# Substitutions in a minibinder against a Lactococcus DUF4325 domain-containing protein

The surface that the binder covers on its target, a DUF4325 domain-containing protein from Lactococcus, is made of loops and parts of neighboring helices. It combines small nonpolar side chains with serines, exposed backbone groups and positively charged residues. The binder is a helical protein of 71 residues.

Target sequence: MRIILNFDKTTSRLAGNPYGKEVYHSQVEDKYINYSEPLTVVFPDNIKKVASSFVQGFFTVLVSKIGYEGIEEKVTIEAGSPKIAEDILGRIR

Starting binder sequence: NNKKITLKELVIIIVYILGKRYNLSKEQVKDVIEFVYDDVKNIDEDEITEETISYVISIVLEIIKIFKKNQ

Predicted starting complex, target first:
């Protein structure tokens, strides 16, 4: 399953644990219900930096469902560059 | 003095002072520090000058503005 996150086009930085939780709830939770399937989360090209607080909030529910090992196995991050994607992935824990 | 301030310490001090002035939460201060340090991490710590301090202040203020705009 591939989910492209939607943010205001003027937004370049994401931060805030409650905001991360809200984005997961509003854009992912109702769509990604079969956790045996892979998930690709796409951050649009206008997003240049994502704080650890946002990442941890975003993945809170999914960590509770499948654990960090499940996320490592099932989840792929795509972003405007490989560096941005690597930074996001490293901030999950 | 014989002690050098590190770039990370400089960022934390500036963000703490400005964060209190703008009523940032502890989580917001942490986020601002993370963004600022990522922007400035390539500056040579042996050459922290008045220009370095002014630059860090300007970045901190720009990032705080983002948090206030989104409230």
């Amino acid at each position: 399953m591939r989910i492209i996150l939607n943010f205001d086009k003027t937004t370049s930085r994401l931060a805030g644990n409650p905001y991360g939780k809200e984005v997961y709830h509003s854009q992912v939770e109702d769509k990604y219900i079969n956790y045996s399937e892979p998930l690709t989360v796409v951050f649009p090209d206008n997003i240049k930096k994502v704080a650890s607080s946002f990442v941890q909030g975003f993945f809170t529910v999914l960590v509770s469902k499948i654990g960090y090992e499940g996320i490592e196995e099932k989840v792929t991050i795509e972003a405007g560059s490989p560096k941005i994607a690597e930074d996001i992935l490293g901030r999950i824990r | 003095n014989n002690k050098k301030i590190t770039l990370k310490e400089l960022v934390i001090i500036i963000v703490y002072i400005l964060g209190k002035r703008y009523n940032l939460s502890k989580e917001q201060v942490k986020d601002v520090i993370e963004f600022v340090y990522d922007d400035v991490k390539n500056i040579d710590e042996d050459e922290i000058t008045e220009e370095t301090i002014s630059y860090v202040i300007s970045i901190v203020l720009e990032i705080i503005k983002i948090f206030k705009k989104n409230q």

All structures and effects on binding described here are computed estimates, and none has been tested by experiment.

The starting binder meets the target mainly through helix 2. Its D31 lies against target A15 and hydrogen-bonds to S53 and the backbone of G16. Its E34 rests on target A51, hydrogen-bonds to the side chain and backbone of S52, and forms a salt bridge with R91. Its F35 sits among target R13, A15, K49, V50 and A51, while its D39 pairs with target R13 and K49. Binder K41 lies near the similarly charged target K83, and binder F67, in helix 3, touches target A15.

Every substitution is in the binder. Each design is made from the baseline, the best design up to that point, and is compared with it.

## Design 1: D to N at position 31 and F to L at position 35

With D to N at position 31 and F to L at position 35, the predicted result for binding is a loss relative to the baseline. The variant cannot be placed reliably on the target, so its contacts are unknown. Asparagine removes the charge from a group that hydrogen-bonds to target G16 and S53, and leucine offers less surface than the ring it replaces. This design alone cannot separate the two effects, and neither substitution is kept.

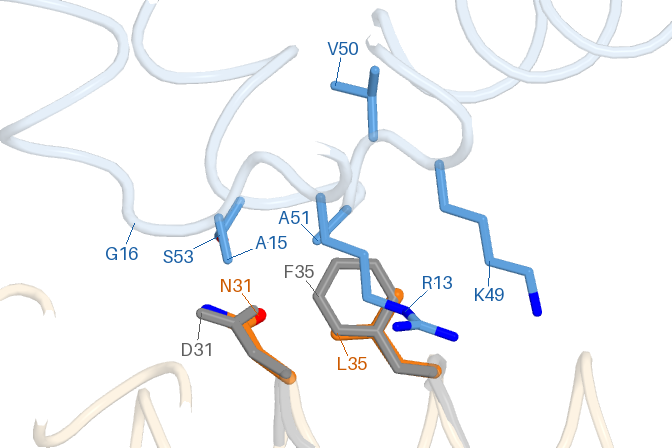
D to N at position 31 and F to L at position 35, laid onto the baseline pose, with old side chains in gray, new ones in orange, and target R13, A15, G16, K49, V50, A51 and S53 in blue. These views use one predicted model apiece and draw its polar contacts as dashes; the discussion ignores those that don't recur across predictions.

## Design 2: D to Q at position 39

Computationally, the binder carrying D to Q at position 39 binds less favorably than the baseline. D39, in helix 2, forms salt bridges with target R13 and K49. Glutamine can hydrogen-bond but has no charge to offer these basic residues, which may be why no dependable binding arrangement emerges. The baseline keeps D39.

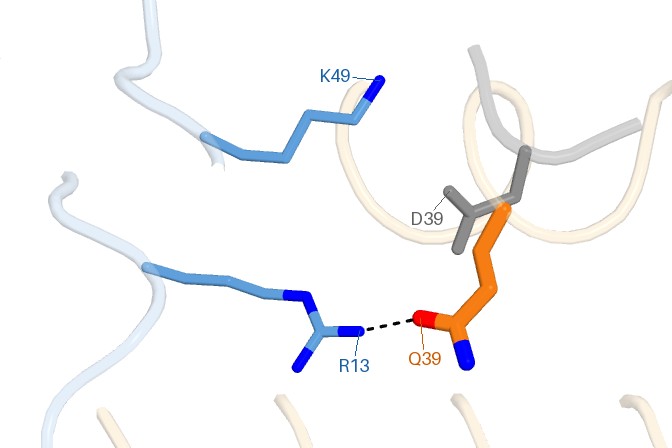
D to Q at position 39, with target R13 and K49.

## Design 3: E to K at position 34

Under E to K at position 34, the interface is expected to become weaker. The glutamate accepts hydrogen bonds from target S52 and pairs with R91. A lysine side chain cannot accept those bonds and would bring a positive charge toward the arginine. This explanation is an inference, since the variant's position on the target is uncertain. The substitution is dropped.

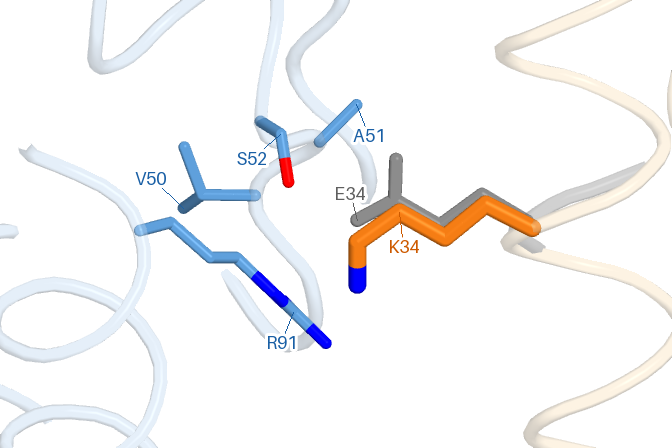
E to K at position 34, laid onto the baseline pose, with target V50, A51, S52 and R91.

## Design 4: F to L at position 35

For F to L at position 35 on its own, modeled binding is on a par with the baseline. Leucine still touches target R13, K49 and A51 but no longer reaches A15 or V50, and binder I63 comes to rest against target R13. A smaller hydrophobic residue thus seems tolerable here, which suggests that the loss in design 1 comes from N31 or from the combination. With no gain, F35 stays.

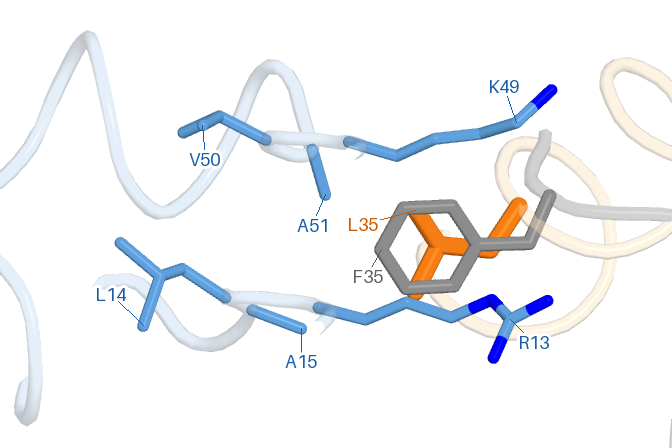
F to L at position 35, with target R13, L14, A15, K49, V50 and A51.

## Design 5: N to Q at position 70

The binder carrying N to Q at position 70 is computed to bind comparably to the baseline. N70, near the end of helix 3, has no consistent contact with the target. Glutamine is one methylene longer and hydrogen-bonds to the backbone of target R13. Such a bond may add little because it replaces bonds to water. The baseline is unchanged.

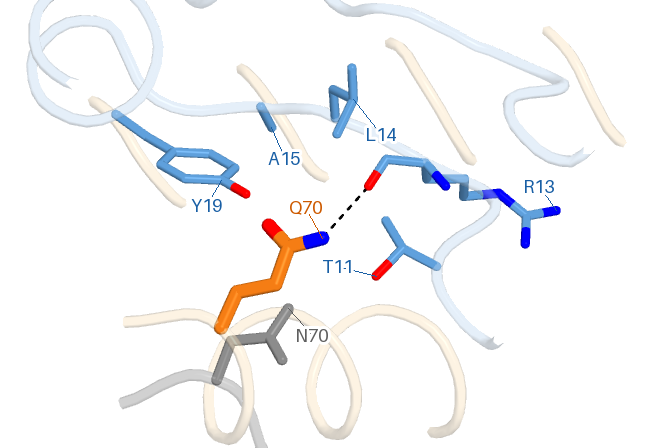
N to Q at position 70, with target T11, R13, L14, A15 and Y19.

## Design 6: D to M at position 38

Under D to M at position 38, the interface is predicted to become stronger. The aspartate, in helix 2, only grazes target K49, whereas methionine packs against it. Lysine has a long hydrocarbon stem beneath its charged tip, and binder D39 already pairs with that tip, so a flexible nonpolar neighbor plausibly serves better than another acid. M38 joins the baseline.

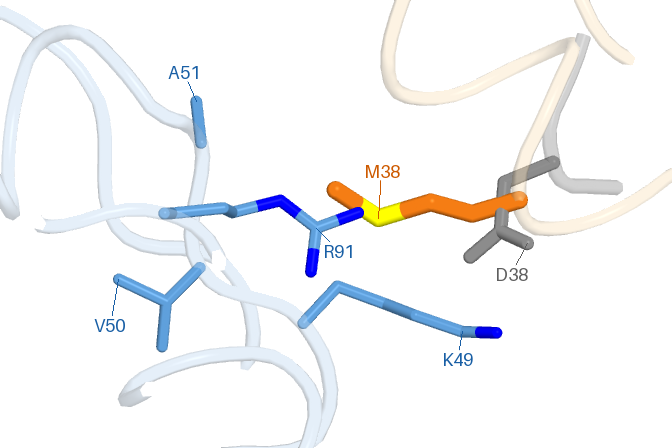
D to M at position 38, with target K49, V50, A51 and R91.

## Design 7: I to L at position 59 and N to Q at position 70

When binding is modeled for I to L at position 59 with N to Q at position 70, the result is parity with the baseline. Neither of the original helix 3 residues holds a contact with the target. L59 now brushes target R13, while Q70 hydrogen-bonds to the backbone of target A15 and lies against Y19. Binder K41 also comes near target K83, and repulsion between them might offset the new contacts. Neither substitution is carried forward.

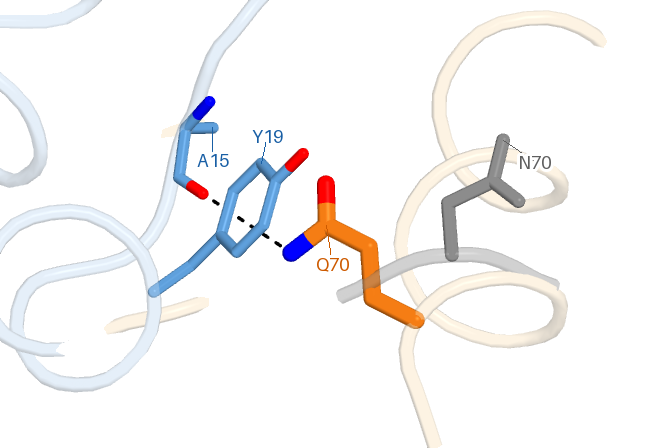
N to Q at position 70, with the old binder laid onto the new pose beside target A15 and Y19.

## Design 8: D to Q at position 39

Computationally, D to Q at position 39, now alongside M38, makes binding far less favorable than in the baseline. The charge that pairs with target R13 and K49 is gone, and no convincing complex is found. Methionine packing against K49 apparently cannot stand in for the salt bridges, and D39 remains.

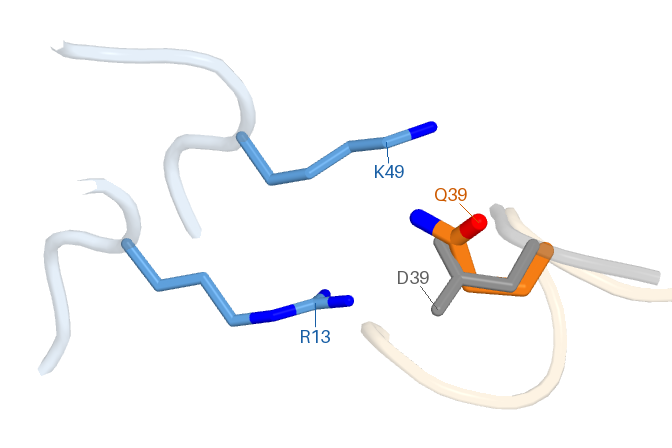
D to Q at position 39, laid onto the baseline pose, with target R13 and K49.

## Design 9: L to A at position 10 and N to Q at position 70

With L to A at position 10 and N to Q at position 70, the interface is expected to strengthen. Position 10, in helix 1, makes no lasting target contact as either residue, and Q70 adds only a glancing touch on target R13. These contacts do not explain the gain. The earlier designs with Q70 are neutral, which hints at a role for A10, but A10 is not tested alone. Both substitutions enter the baseline.

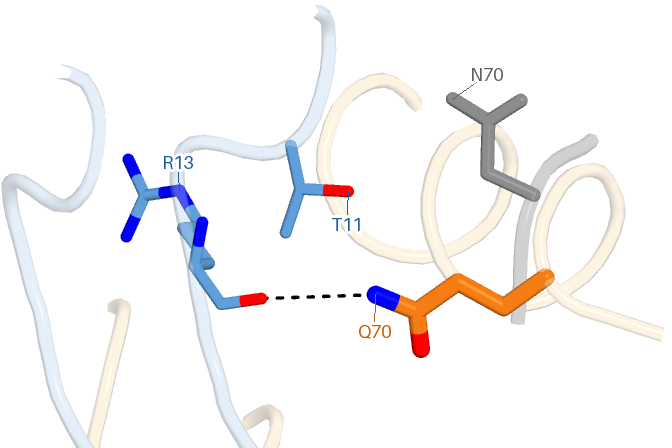
N to Q at position 70, with target T11 and R13.

## Design 10: E to D at position 34 and F to Y at position 35

For E to D at position 34 with F to Y at position 35, the computed result is a large loss of binding relative to the baseline. The variant has no trustworthy placement, so only the old contacts offer clues. Aspartate keeps the charge but may be too short to reach target S52 and R91. Tyrosine adds a hydroxyl that may fit poorly where the ring meets target A15, V50 and A51. Either or both could be responsible, and both are discarded.

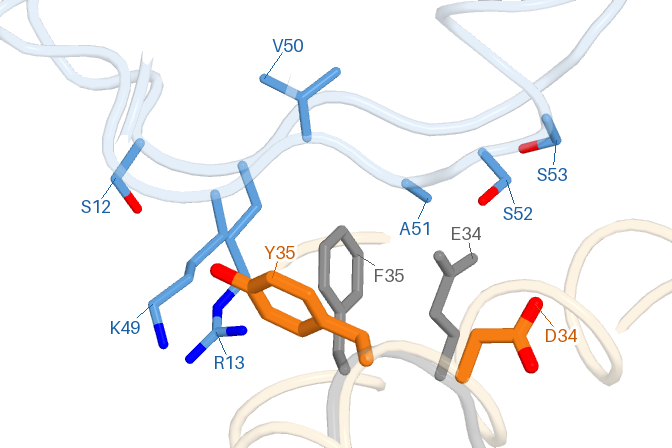
E to D at position 34 and F to Y at position 35, laid onto the baseline pose, with target S12, R13, K49, V50, A51, S52 and S53.

## Design 11: F to I at position 67

The binder carrying F to I at position 67 is predicted to bind more favorably than the baseline. Both residues rest on target A15, and the new contacts appear nearby: binder Q70 and Q71 hydrogen-bond to the backbone of A15, and Q70 settles against target Y19. The smaller side chain may let the end of helix 3 sit closer to this target loop. I67 is carried forward.

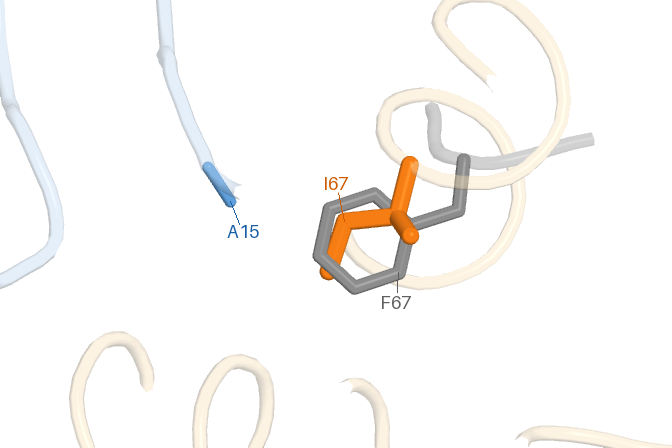
F to I at position 67, with target A15.

## Design 12: D to Q at position 39

Under D to Q at position 39, made on the baseline with I67, the modeled interface becomes much weaker. Without the acid facing target R13 and K49, the binder finds no well-defined position. The added contacts at the end of helix 3 do not appear to compensate, and the baseline stands.

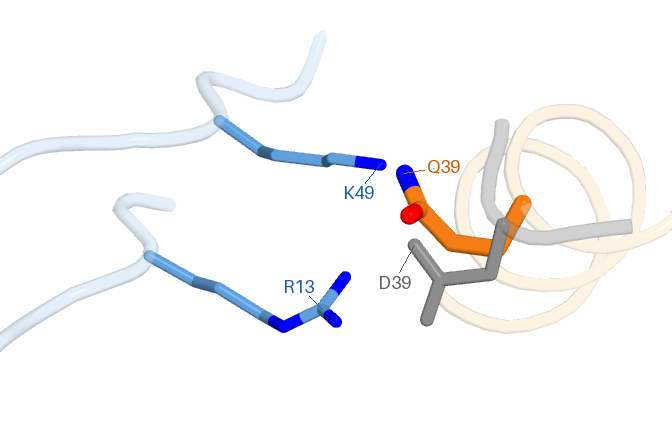
D to Q at position 39, overlaid on the baseline pose beside target R13 and K49.

## Design 13: D to Q at position 39 and E to G at position 51

Binding is modeled for D to Q at position 39 with E to G at position 51, and the result is a large loss against the baseline. Q39 makes a hydrogen bond to target R13 in place of the salt bridges to R13 and K49. Position 51 has no regular target contact before or after, although glycine could loosen helix 3. The loss resembles that with Q39 alone, leaving the part played by glycine unclear. Neither is kept.

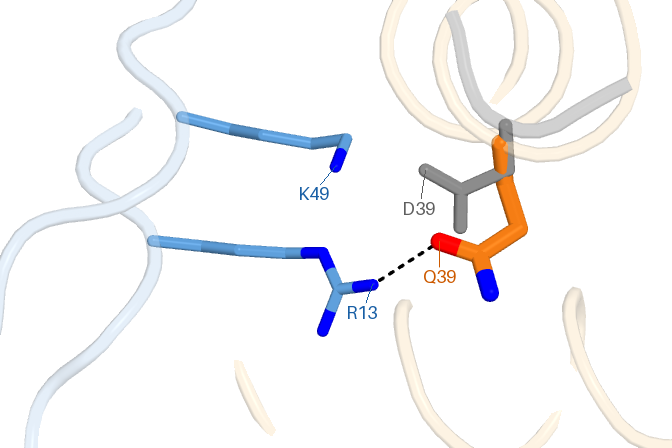
D to Q at position 39, with target R13 and K49.

## Design 14: F to L at position 35 and D to Q at position 39

Computationally, the binder with F to L at position 35 and D to Q at position 39 binds less favorably than the baseline. L35 retains target R13, K49, V50 and A51 but loses A15. Q39 again trades the salt bridges for a hydrogen bond to target R13, and binder M38 gains contact with target R91. The loss is milder than with Q39 alone in design 12, perhaps because helix 2 packs a little differently. The baseline does not change.

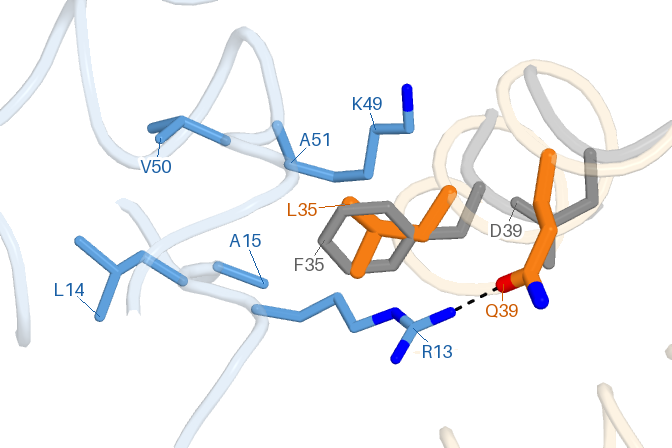
F to L at position 35 and D to Q at position 39, with target R13, L14, A15, K49, V50 and A51.

## Design 15: E to P at position 27

Under E to P at position 27, the interface is predicted to grow stronger. E27 lies against target S53, while proline keeps no stable contact, so the contacts do not account for the gain. Position 27 is early in helix 2, and proline is often well suited to the first turn of a helix, so it may help fix the local backbone. P27 joins the baseline.

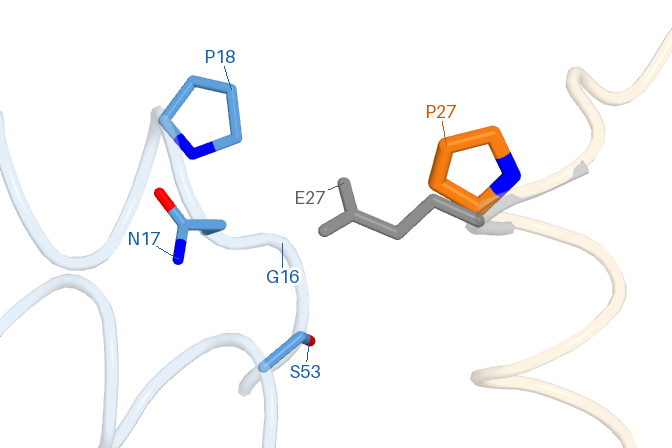
E to P at position 27, with target G16, N17, P18 and S53.

## Design 16: D to Q at position 39

For D to Q at position 39 on the baseline with P27, the prediction is a large loss of binding. The modeled variant has no reliable placement on the target. As on the earlier baselines, the likely cause is the missing negative charge opposite target R13 and K49. D39 is retained.

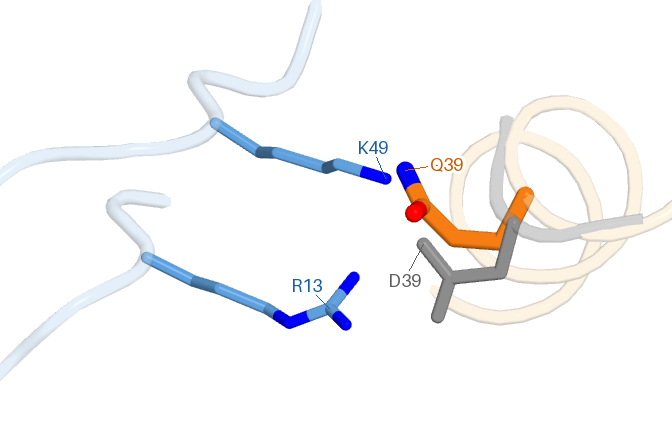
D to Q at position 39, laid onto the baseline pose, with target R13 and K49.

## The final binder

The best design overall is design 15. It carries L to A at position 10, E to P at position 27, D to M at position 38, F to I at position 67 and N to Q at position 70. Its predicted binding is far better than that of the starting binder, and its interface is modeled with confidence.

Final binder sequence: NNKKITLKEAVIIIVYILGKRYNLSKPQVKDVIEFVYMDVKNIDEDEITEETISYVISIVLEIIKIIKKQQ

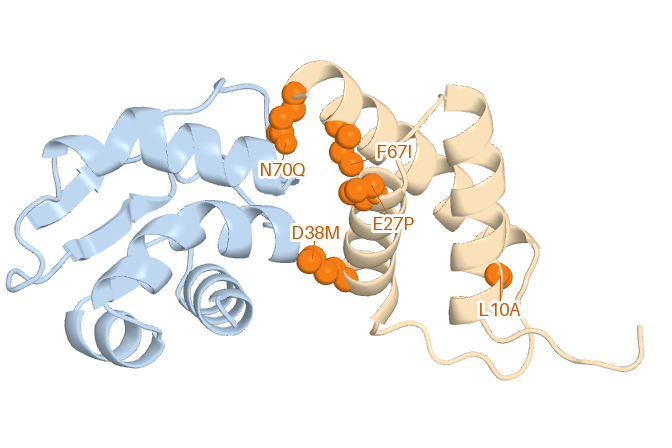
The final complex, with the target in pale blue, the binder in pale orange and the side chains that differ from the start as orange spheres.

## What this target wants from a binder

The predictions favor a helix 2 that surrounds a hydrophobic center with well-placed acids. D39, facing target R13 and K49, has the clearest support. E34 supplies a long acidic side chain for target S52 and R91, and D31 serves target G16 and S53, although the evidence for D31 and for the length of E34 comes from paired substitutions. Position 35 suits phenylalanine, with leucine comparable in the starting binder, and position 38 favors methionine over aspartate against target K49.

Helix 3 and the end of the chain extend the interface. Nonpolar I63 and I66 lie against target R13, K69 hydrogen-bonds to target T10, and the amides Q70 and Q71 bond to the target backbone around A15. Isoleucine is favored over phenylalanine at position 67. Away from direct contact, the predictions favor P27, and A10 in combination with Q70.

The changes to avoid, on these predictions, are neutral glutamine at position 39, positive lysine at position 34, and the pairs N31 with L35 and D34 with Y35. The favored designs keep the acids at positions 31, 34 and 39 and refine the packing around them.